# Substitutions at a nanobody interface with a Vibrio BspA family protein

The starting design is a 115-residue nanobody that sits against the loops of a BspA family leucine-rich repeat surface protein from Vibrio. All structures and binding changes described here are computational predictions, not experimental observations.

Target, possibly a single domain of the protein: ISAWNMSNAQTVMNMFAGARKFNQNISAWNMSNVNHFGNMFQETLAFNQDISGWDMSSGQNFSGMFQNAYAFNQDISAWNVSSGIYFNNMFKAANAFNQDISSWDVAAAASWYDFNFASSLASENIPAKFR

Starting design: QVQLQESGGGLVQPGGSLRLSCAASGSISSIITMGWYRQPPGKQREWVATITRDGDTAYADSVKGRFAISRDNAKNTVYLQMNDLKPEDTAVYYCNARSEDSQSWGQGTQVTVSS

A model of the two together, with the target as the first chain:
Amino acid sequence: ISAWNMSNAQTVMNMFAGARKFNQNISAWNMSNVNHFGNMFQETLAFNQDISGWDMSSGQNFSGMFQNAYAFNQDISAWNVSSGIYFNNMFKAANAFNQDISSWDVAAAASWYDFNFASSLASENIPAKFR
Amino acid sequence: QVQLQESGGGLVQPGGSLRLSCAASGSISSIITMGWYRQPPGKQREWVATITRDGDTAYADSVKGRFAISRDNAKNTVYLQMNDLKPEDTAVYYCNARSEDSQSWGQGTQVTVSS
Repeated sequence: ISAWNMSNAQTVMNMFAGARKFNQNISAWNMSNVNHFGNMFQETLAFNQDISGWDMSSGQNFSGMFQNAYAFNQDISAWNVSSGIYFNNMFKAANAFNQDISSWDVAAAASWYDFNFASSLASENIPAKFR
Repeated sequence: QVQLQESGGGLVQPGGSLRLSCAASGSISSIITMGWYRQPPGKQREWVATITRDGDTAYADSVKGRFAISRDNAKNTVYLQMNDLKPEDTAVYYCNARSEDSQSWGQGTQVTVSS
């Protein structure tokens, strides 16, 4: 599915939710028009492809995007999440994830309940607003 | 409310094997996953392996193919079979149990792989 044309997609909510073995290379997908990433990789126990190059600037809903994504640990610190409104559970139970995302611009965020609960993501590595 | 007791750590030569055990007691019906983490000397604790209630397993890249997590539901015990051990596997290994809103940790068991 790596060659799919995503340039017109506005939502990928739940796209791979529960796909426990999914780990295909989707780094080349054009995500620049996507607003809703909710639960995209929820319960993807194996997913760890490098998506650091995705353009996240239109993203508004990140709730649960990596909830229970046990293996994911790519450096996404450069993502522009400044349009983000919902961050609830984004890394809840992300067992491996420990990247420094403290520099993310989250000024627009309205909610972030359980953002990093039960993850390897340390408090000094999350945006100060969420601490 | 969930108590975890690890056992099975020790000193082993490179290439050797160990099996860790973690027995859970207390409020065990709330447990969604059990797993293993390790803390190498001077480093942060890192994830090793997880087993879900449904029996699905997941492993950190550094241990895939060498470690196997399994569960005995009758004993409420999770095992970590560690094969082909390397000096970098030296760490205190911690059992973890997770429910929806909480998690519990064991006190840790030392694994030392002599160089």

Numbering is sequential along each chain, and residues belong to the binder unless marked as the target's. Framework Trp47 lies across target Tyr70, Ala71, Asn95 and Ala96, while Tyr37, Thr50 and Arg98 all hydrogen-bond to target Asn95. In CDR2, Asp54 and Asp56 form salt bridges with target Arg20, and CDR3 reaches target Lys92, Ala93 and Ala118. Each step modifies the working design, meaning the best so far, and is judged against it.

## CDR2 beside target Arg20

Step 1 combines Thr52Ser and Asp56Tyr. Thr52 grazes target Leu45 and Tyr70, and Asp56 pairs with target Arg20. In the prediction, this mutant looks like a setback. Ser52 makes no lasting contact, and Tyr56 rests against target Arg20 and Leu45, packing that may not repay the lost salt bridge.

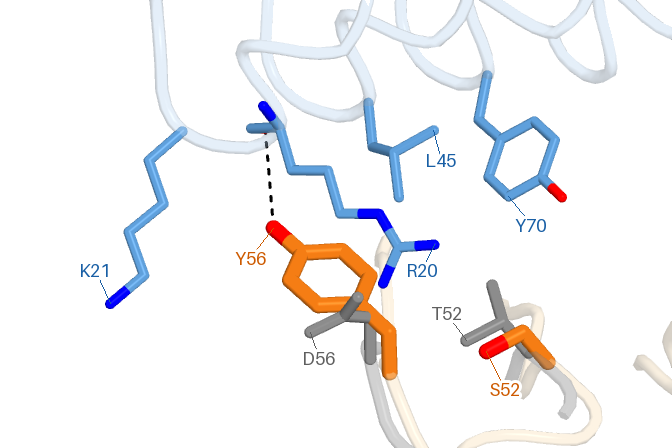
Asp56Tyr and Thr52Ser near target Arg20, Leu45 and Tyr70, with old side chains gray, new ones orange and target residues blue. Throughout, dashed lines are the polar contacts of just the one model drawn; a bond that most other predictions lack is treated as absent in the text.

## CDR3 and the contacts around target Asn95

Step 2 introduces Arg98Val and Asp101Thr. Arg98 lies against target Ala93 and Ala118 and hydrogen-bonds to target Asn95 and the backbone of target Ala118; Asp101 sits near the like-charged target Asp114. With these substitutions, the binder is expected to bind less avidly. Val98 keeps only the packing with target Ala118, and Thr101 brushes target Phe117. Losing the arginine's hydrogen bonds probably outweighs any relief of repulsion.

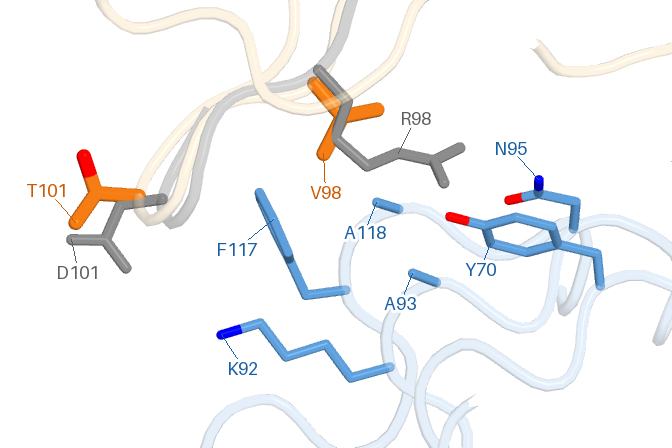
Arg98Val and Asp101Thr near target Ala93, Asn95, Phe117 and Ala118.

Step 3 pairs Arg98Val with Gln103Lys, replacing the same arginine and a glutamine that leans on target Ala118. The variant's modelled grip loosens. Lys103 retains that contact and Asp56 gains one with target Leu45, but Val98 hardly reaches the target. The missing arginine, shared with step 2, is the likely cause.

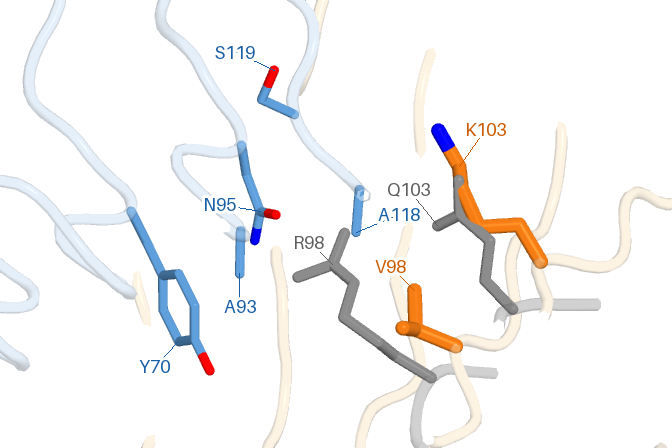
Arg98Val and Gln103Lys near target Ala93, Asn95 and Ala118.

Step 4 makes Gln103Phe alone, again at the contact with target Ala118. Compared with the working design, it is predicted to reduce affinity sharply. No reliable binding pose emerges, so contacts cannot explain the loss, although a rigid ring may fit poorly here.

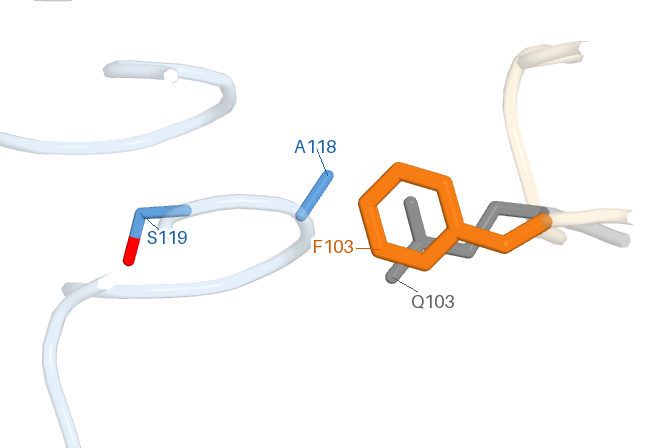
Gln103Phe beside target Ala118 and Ser119.

Step 5 combines Thr50Val and Arg98Asn. Both original residues hydrogen-bond to target Asn95, and Thr50 also touches target Tyr70. By the model's reckoning, the variant is a far weaker binder, and its placement is uncertain. Valine lacks the hydroxyl and asparagine lacks arginine's reach, so both bonds may be forfeited.

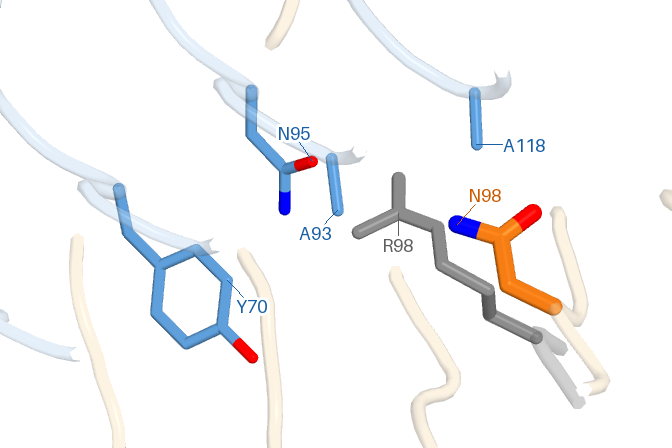
Arg98Asn near target Tyr70, Ala93, Asn95 and Ala118.

Step 6 introduces Thr50Tyr, beside target Tyr70 and Asn95, and Gln103Trp, beside target Ala118. The computed outcome is strongly negative for binding. The nanobody finds no convincing orientation, perhaps because one or both large rings crowd the interface.

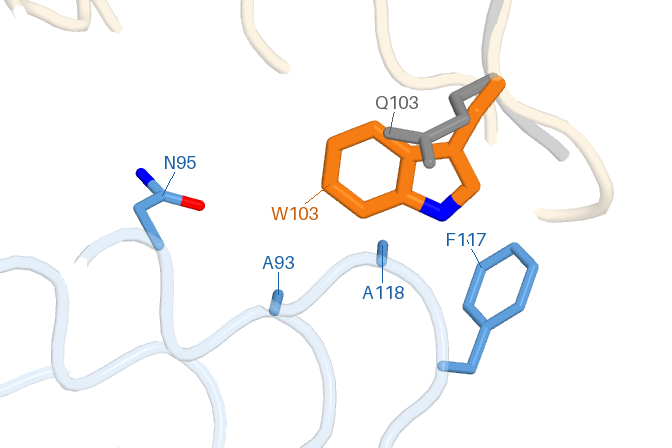
Gln103Trp near target Phe117 and Ala118, with the variant laid onto the earlier design's pose.

## The target Leu45, Tyr70 and Ala118 surfaces

Step 7 makes Thr52Leu, where threonine only skims target Leu45 and Tyr70. As modelled, the mutant looks like an improvement. Leu52 settles against target Leu45, suggesting that a longer aliphatic side chain makes better use of this hydrophobic patch. Thr52Leu enters the working design.

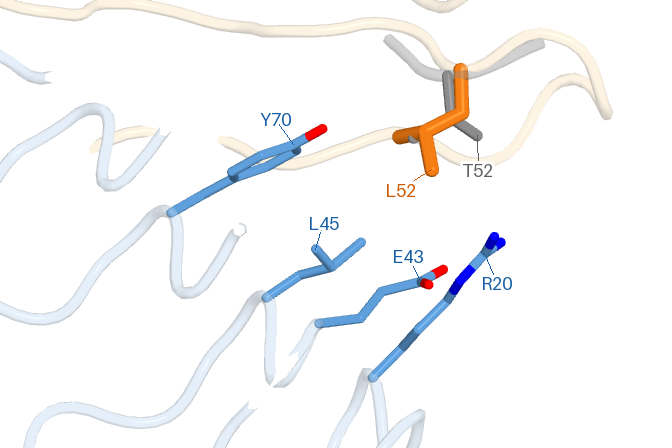
Thr52Leu near target Arg20, Glu43, Leu45 and Tyr70.

Step 8 combines Thr33Asp and Met34Phe in CDR1 with Gln103Asn. Thr33 lightly touches target Tyr70, Met34 has no persistent partner, and Gln103 meets target Ala118. With these changes, the model suggests, the binder may well bind more avidly. Asp33 hydrogen-bonds to target Tyr70, Phe34 remains unengaged, and Asn103 keeps the contact with target Ala118. Elsewhere, Glu100 gains a salt bridge to target Lys92, while Leu52 leaves target Leu45. The new polar contacts plausibly help, though no substitution can be credited alone. All three are carried forward.

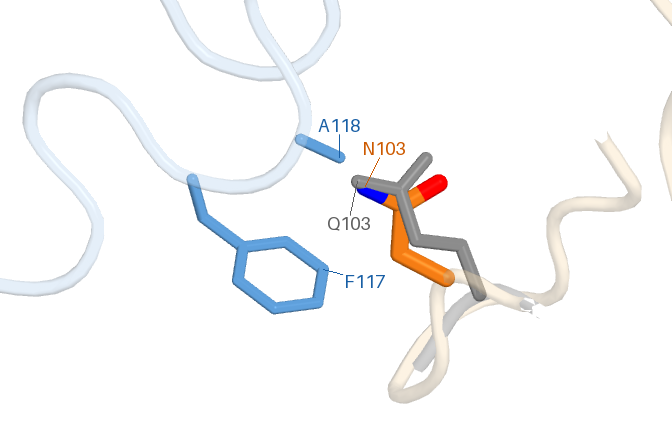
Gln103Asn beside target Phe117 and Ala118.

Step 9 makes Asn103Leu, replacing the amide against target Ala118 with a hydrocarbon of similar size. The predicted grip slackens. Leu103 still touches target Ala118, but the bridge from Glu100 to target Lys92 disappears, pointing to an indirect effect on CDR3.

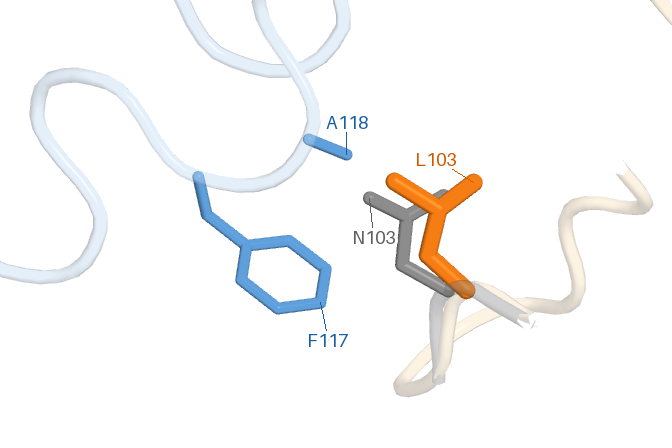
Asn103Leu beside target Phe117 and Ala118.

Step 10 makes Arg98Tyr, exchanging the side chain that bonds to target Asn95 and the backbone of target Ala118. This is predicted to lower affinity relative to the working design. Tyr98 covers target Ala93, Phe117 and Ala118, and Leu52 regains target Leu45, but both hydrogen bonds are gone. Broader packing apparently cannot replace them.

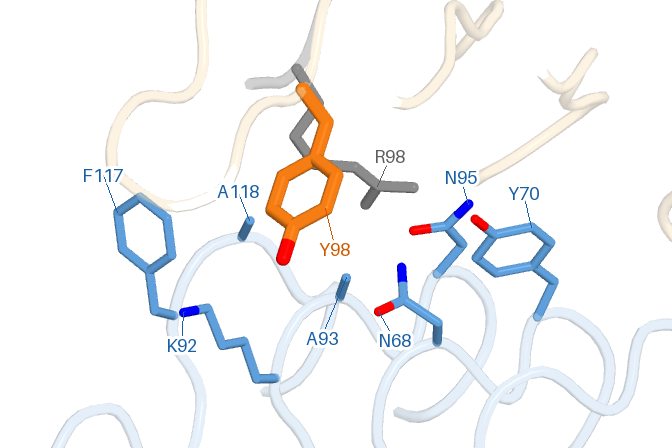
Arg98Tyr near target Ala93, Asn95, Phe117 and Ala118.

Step 11 combines Asp33Ser and Ala58Phe. Asp33 bonds to target Tyr70, and Ala58 sits against target Leu45 and Tyr70. The model rates the variant a much weaker binder. Phe58 contacts target Arg20, Lys21 and Leu45, Ser33 scarcely meets target Tyr70, and the Glu100 salt bridge is lost. Both positions thus loosen their hold on the tyrosine, which may explain the drop.

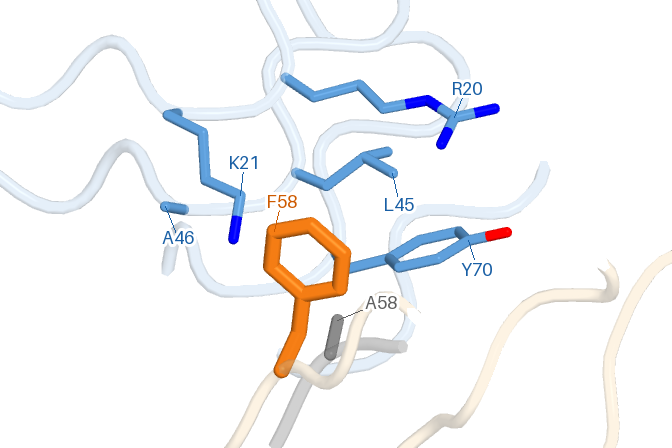
Ala58Phe near target Arg20, Lys21, Leu45 and Tyr70.

## CDR3 beside target Phe117

Step 12 makes Ser102Glu, at a serine that grazes target Phe117. The computed outcome is about flat for binding, and the working design stays unchanged. Glu102 makes the same glancing contact, so the added charge probably finds no partner.

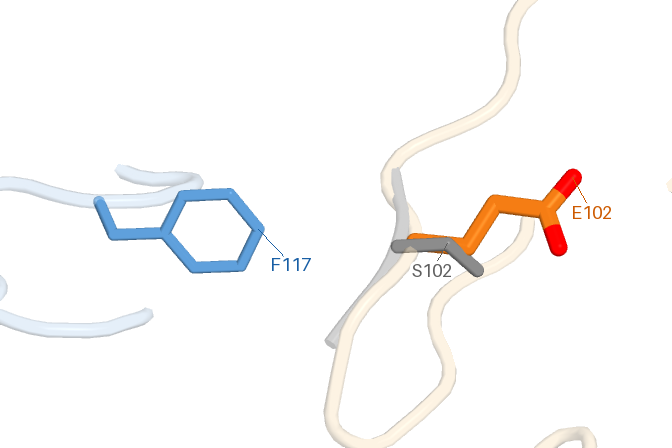
Ser102Glu beside target Phe117.

## CDR1 and CDR2 around target Tyr70

Step 13 introduces Asp33Ser, Leu52Phe and Ala58Ser, replacing three residues that contact target Tyr70. In the calculation, the mutant looks like a large step backward. The pose shifts: Phe52 meets target Arg20 and Leu45, Ser58 bonds to the backbone of target Arg20, and Ser33 only brushes target Tyr70. Framework Gln44 and Arg45 gain contacts with target Asn98 and Ser120, respectively. These apparently fail to compensate for Trp47 and Thr50 losing their contacts with target Asn95, and Arg98 its contact with target Ala93.

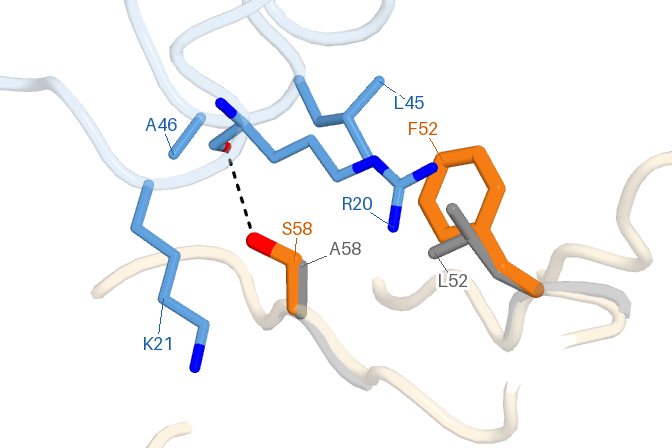
Ala58Ser and Leu52Phe near target Arg20 and Leu45, with the old binder laid onto the new pose.

Step 14 combines Thr50Arg and Asp54Glu. Thr50 engages target Tyr70 and Asn95, while Asp54 pairs with target Arg20. With this pair, the binder is expected to bind far less avidly, and no dependable pose is found. As in steps 5 and 6, replacing the compact threonine is a plausible cause, but the accompanying substitution prevents firm attribution.

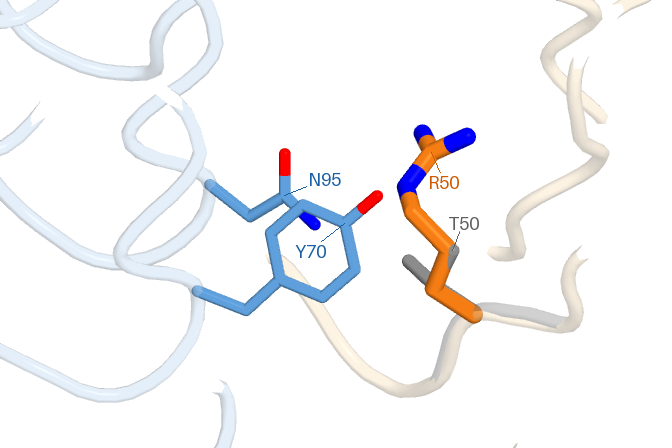
Thr50Arg near target Tyr70 and Asn95, with the variant laid onto the earlier design's pose.

Step 15 introduces Asp33Trp and Asp101Tyr. Asp33 bonds to target Tyr70, and Asp101 now skims target Phe117. The modelled grip loosens greatly. Trp33 also bonds to target Tyr70 and presses against it and target Asn95, while Tyr101 stays marginal. The nanobody moves, giving Tyr37 and Trp47 new contacts but breaking those of Trp47 and Thr50 with target Asn95 and of Gln44 with target Asn98. The bulky indole may be displacing its neighbors.

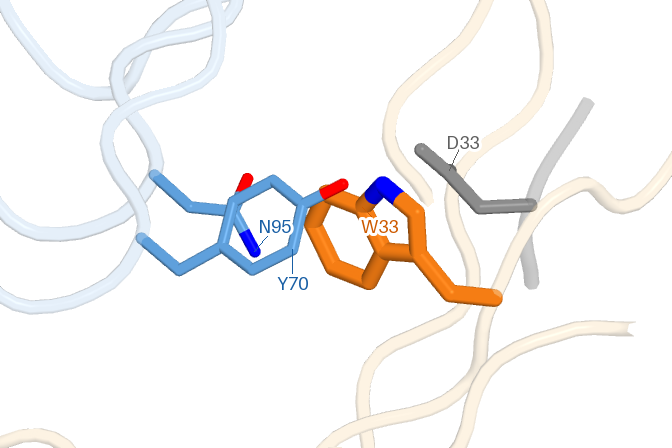
Asp33Trp beside target Tyr70 and Asn95.

Step 16 makes Asp33Glu, lengthening the acid bonded to target Tyr70 by one methylene. This is predicted to reduce affinity severely. The bond survives and Asp61 gains another with target Asn48, but Glu100 loses its salt bridge and Asn103 leaves target Ala118. Accommodating the extra length in CDR1 seems to compromise CDR3.

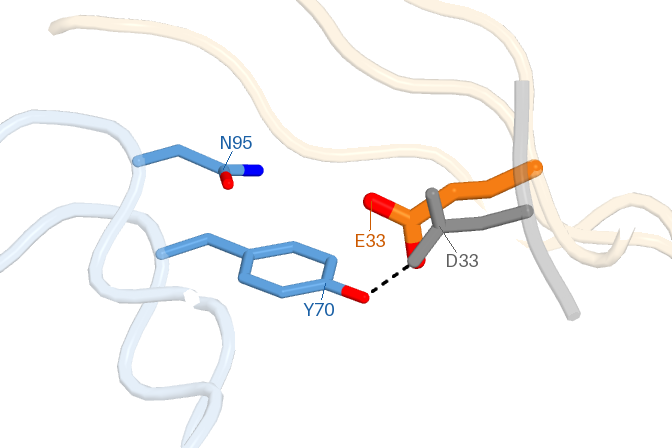
Asp33Glu beside target Tyr70 and Asn95.

Step 17 combines Ile32Arg and Arg53Tyr, at positions with no stable target contact. By the model's reckoning, the variant is a stronger binder than the working design. Arg32 forms a salt bridge with target Glu43 and hydrogen-bonds to target Asn68 and Tyr70, despite lying near the like-charged target Arg20, which Tyr53 just grazes. The new polar network is the likelier explanation, although neither substitution is tested alone. Both are kept.

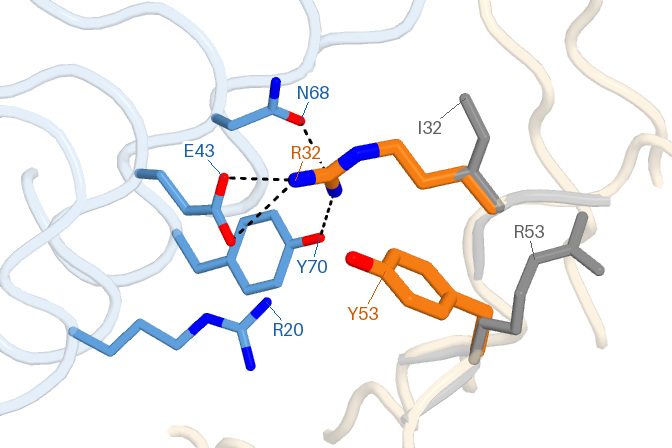
Ile32Arg and Arg53Tyr near target Arg20, Glu43, Asn68 and Tyr70.

## The interface as a whole

The best design carries Ile32Arg, Thr33Asp, Met34Phe, Thr52Leu, Arg53Tyr and Gln103Asn. It is predicted to bind far better than the starting design, through a confidently modelled interface.

Final design: QVQLQESGGGLVQPGGSLRLSCAASGSISSIRDFGWYRQPPGKQREWVATILYDGDTAYADSVKGRFAISRDNAKNTVYLQMNDLKPEDTAVYYCNARSEDSNSWGQGTQVTVSS

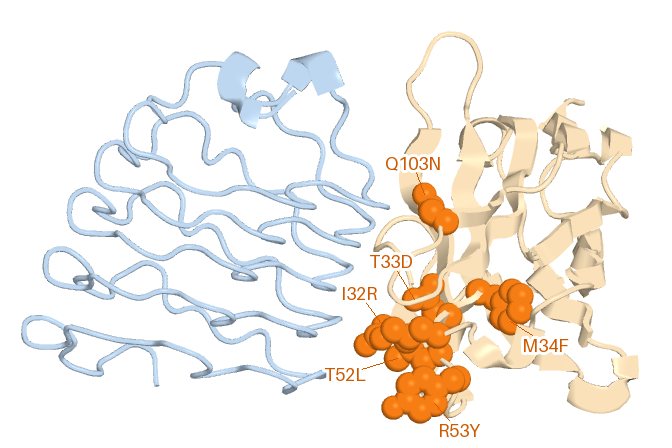
The final complex, with the target pale blue, the binder pale orange and side chains that differ from the start as orange spheres.

The predictions favor a binder centered on target Tyr70 and Asn95, with aromatic packing from Trp47 and hydrogen bonds from Tyr37, a compact Thr50 and a long Arg98. Around this center they favor arginine at 32, a short acid at 33, an aliphatic leucine at 52 and a small amide at 103. Complementary charges complete the interface, with Asp54 and Asp56 facing target Arg20, Arg32 facing target Glu43, and Glu100 facing target Lys92.

They disfavor replacing Arg98, lengthening residue 33 or making residue 103 hydrophobic. On the weaker evidence of combined substitutions, Thr50, the CDR2 acids and the small Ala58 are also best left alone. Added packing is not expected to pay when it costs the hydrogen bonds to target Asn95 or the surrounding salt bridges.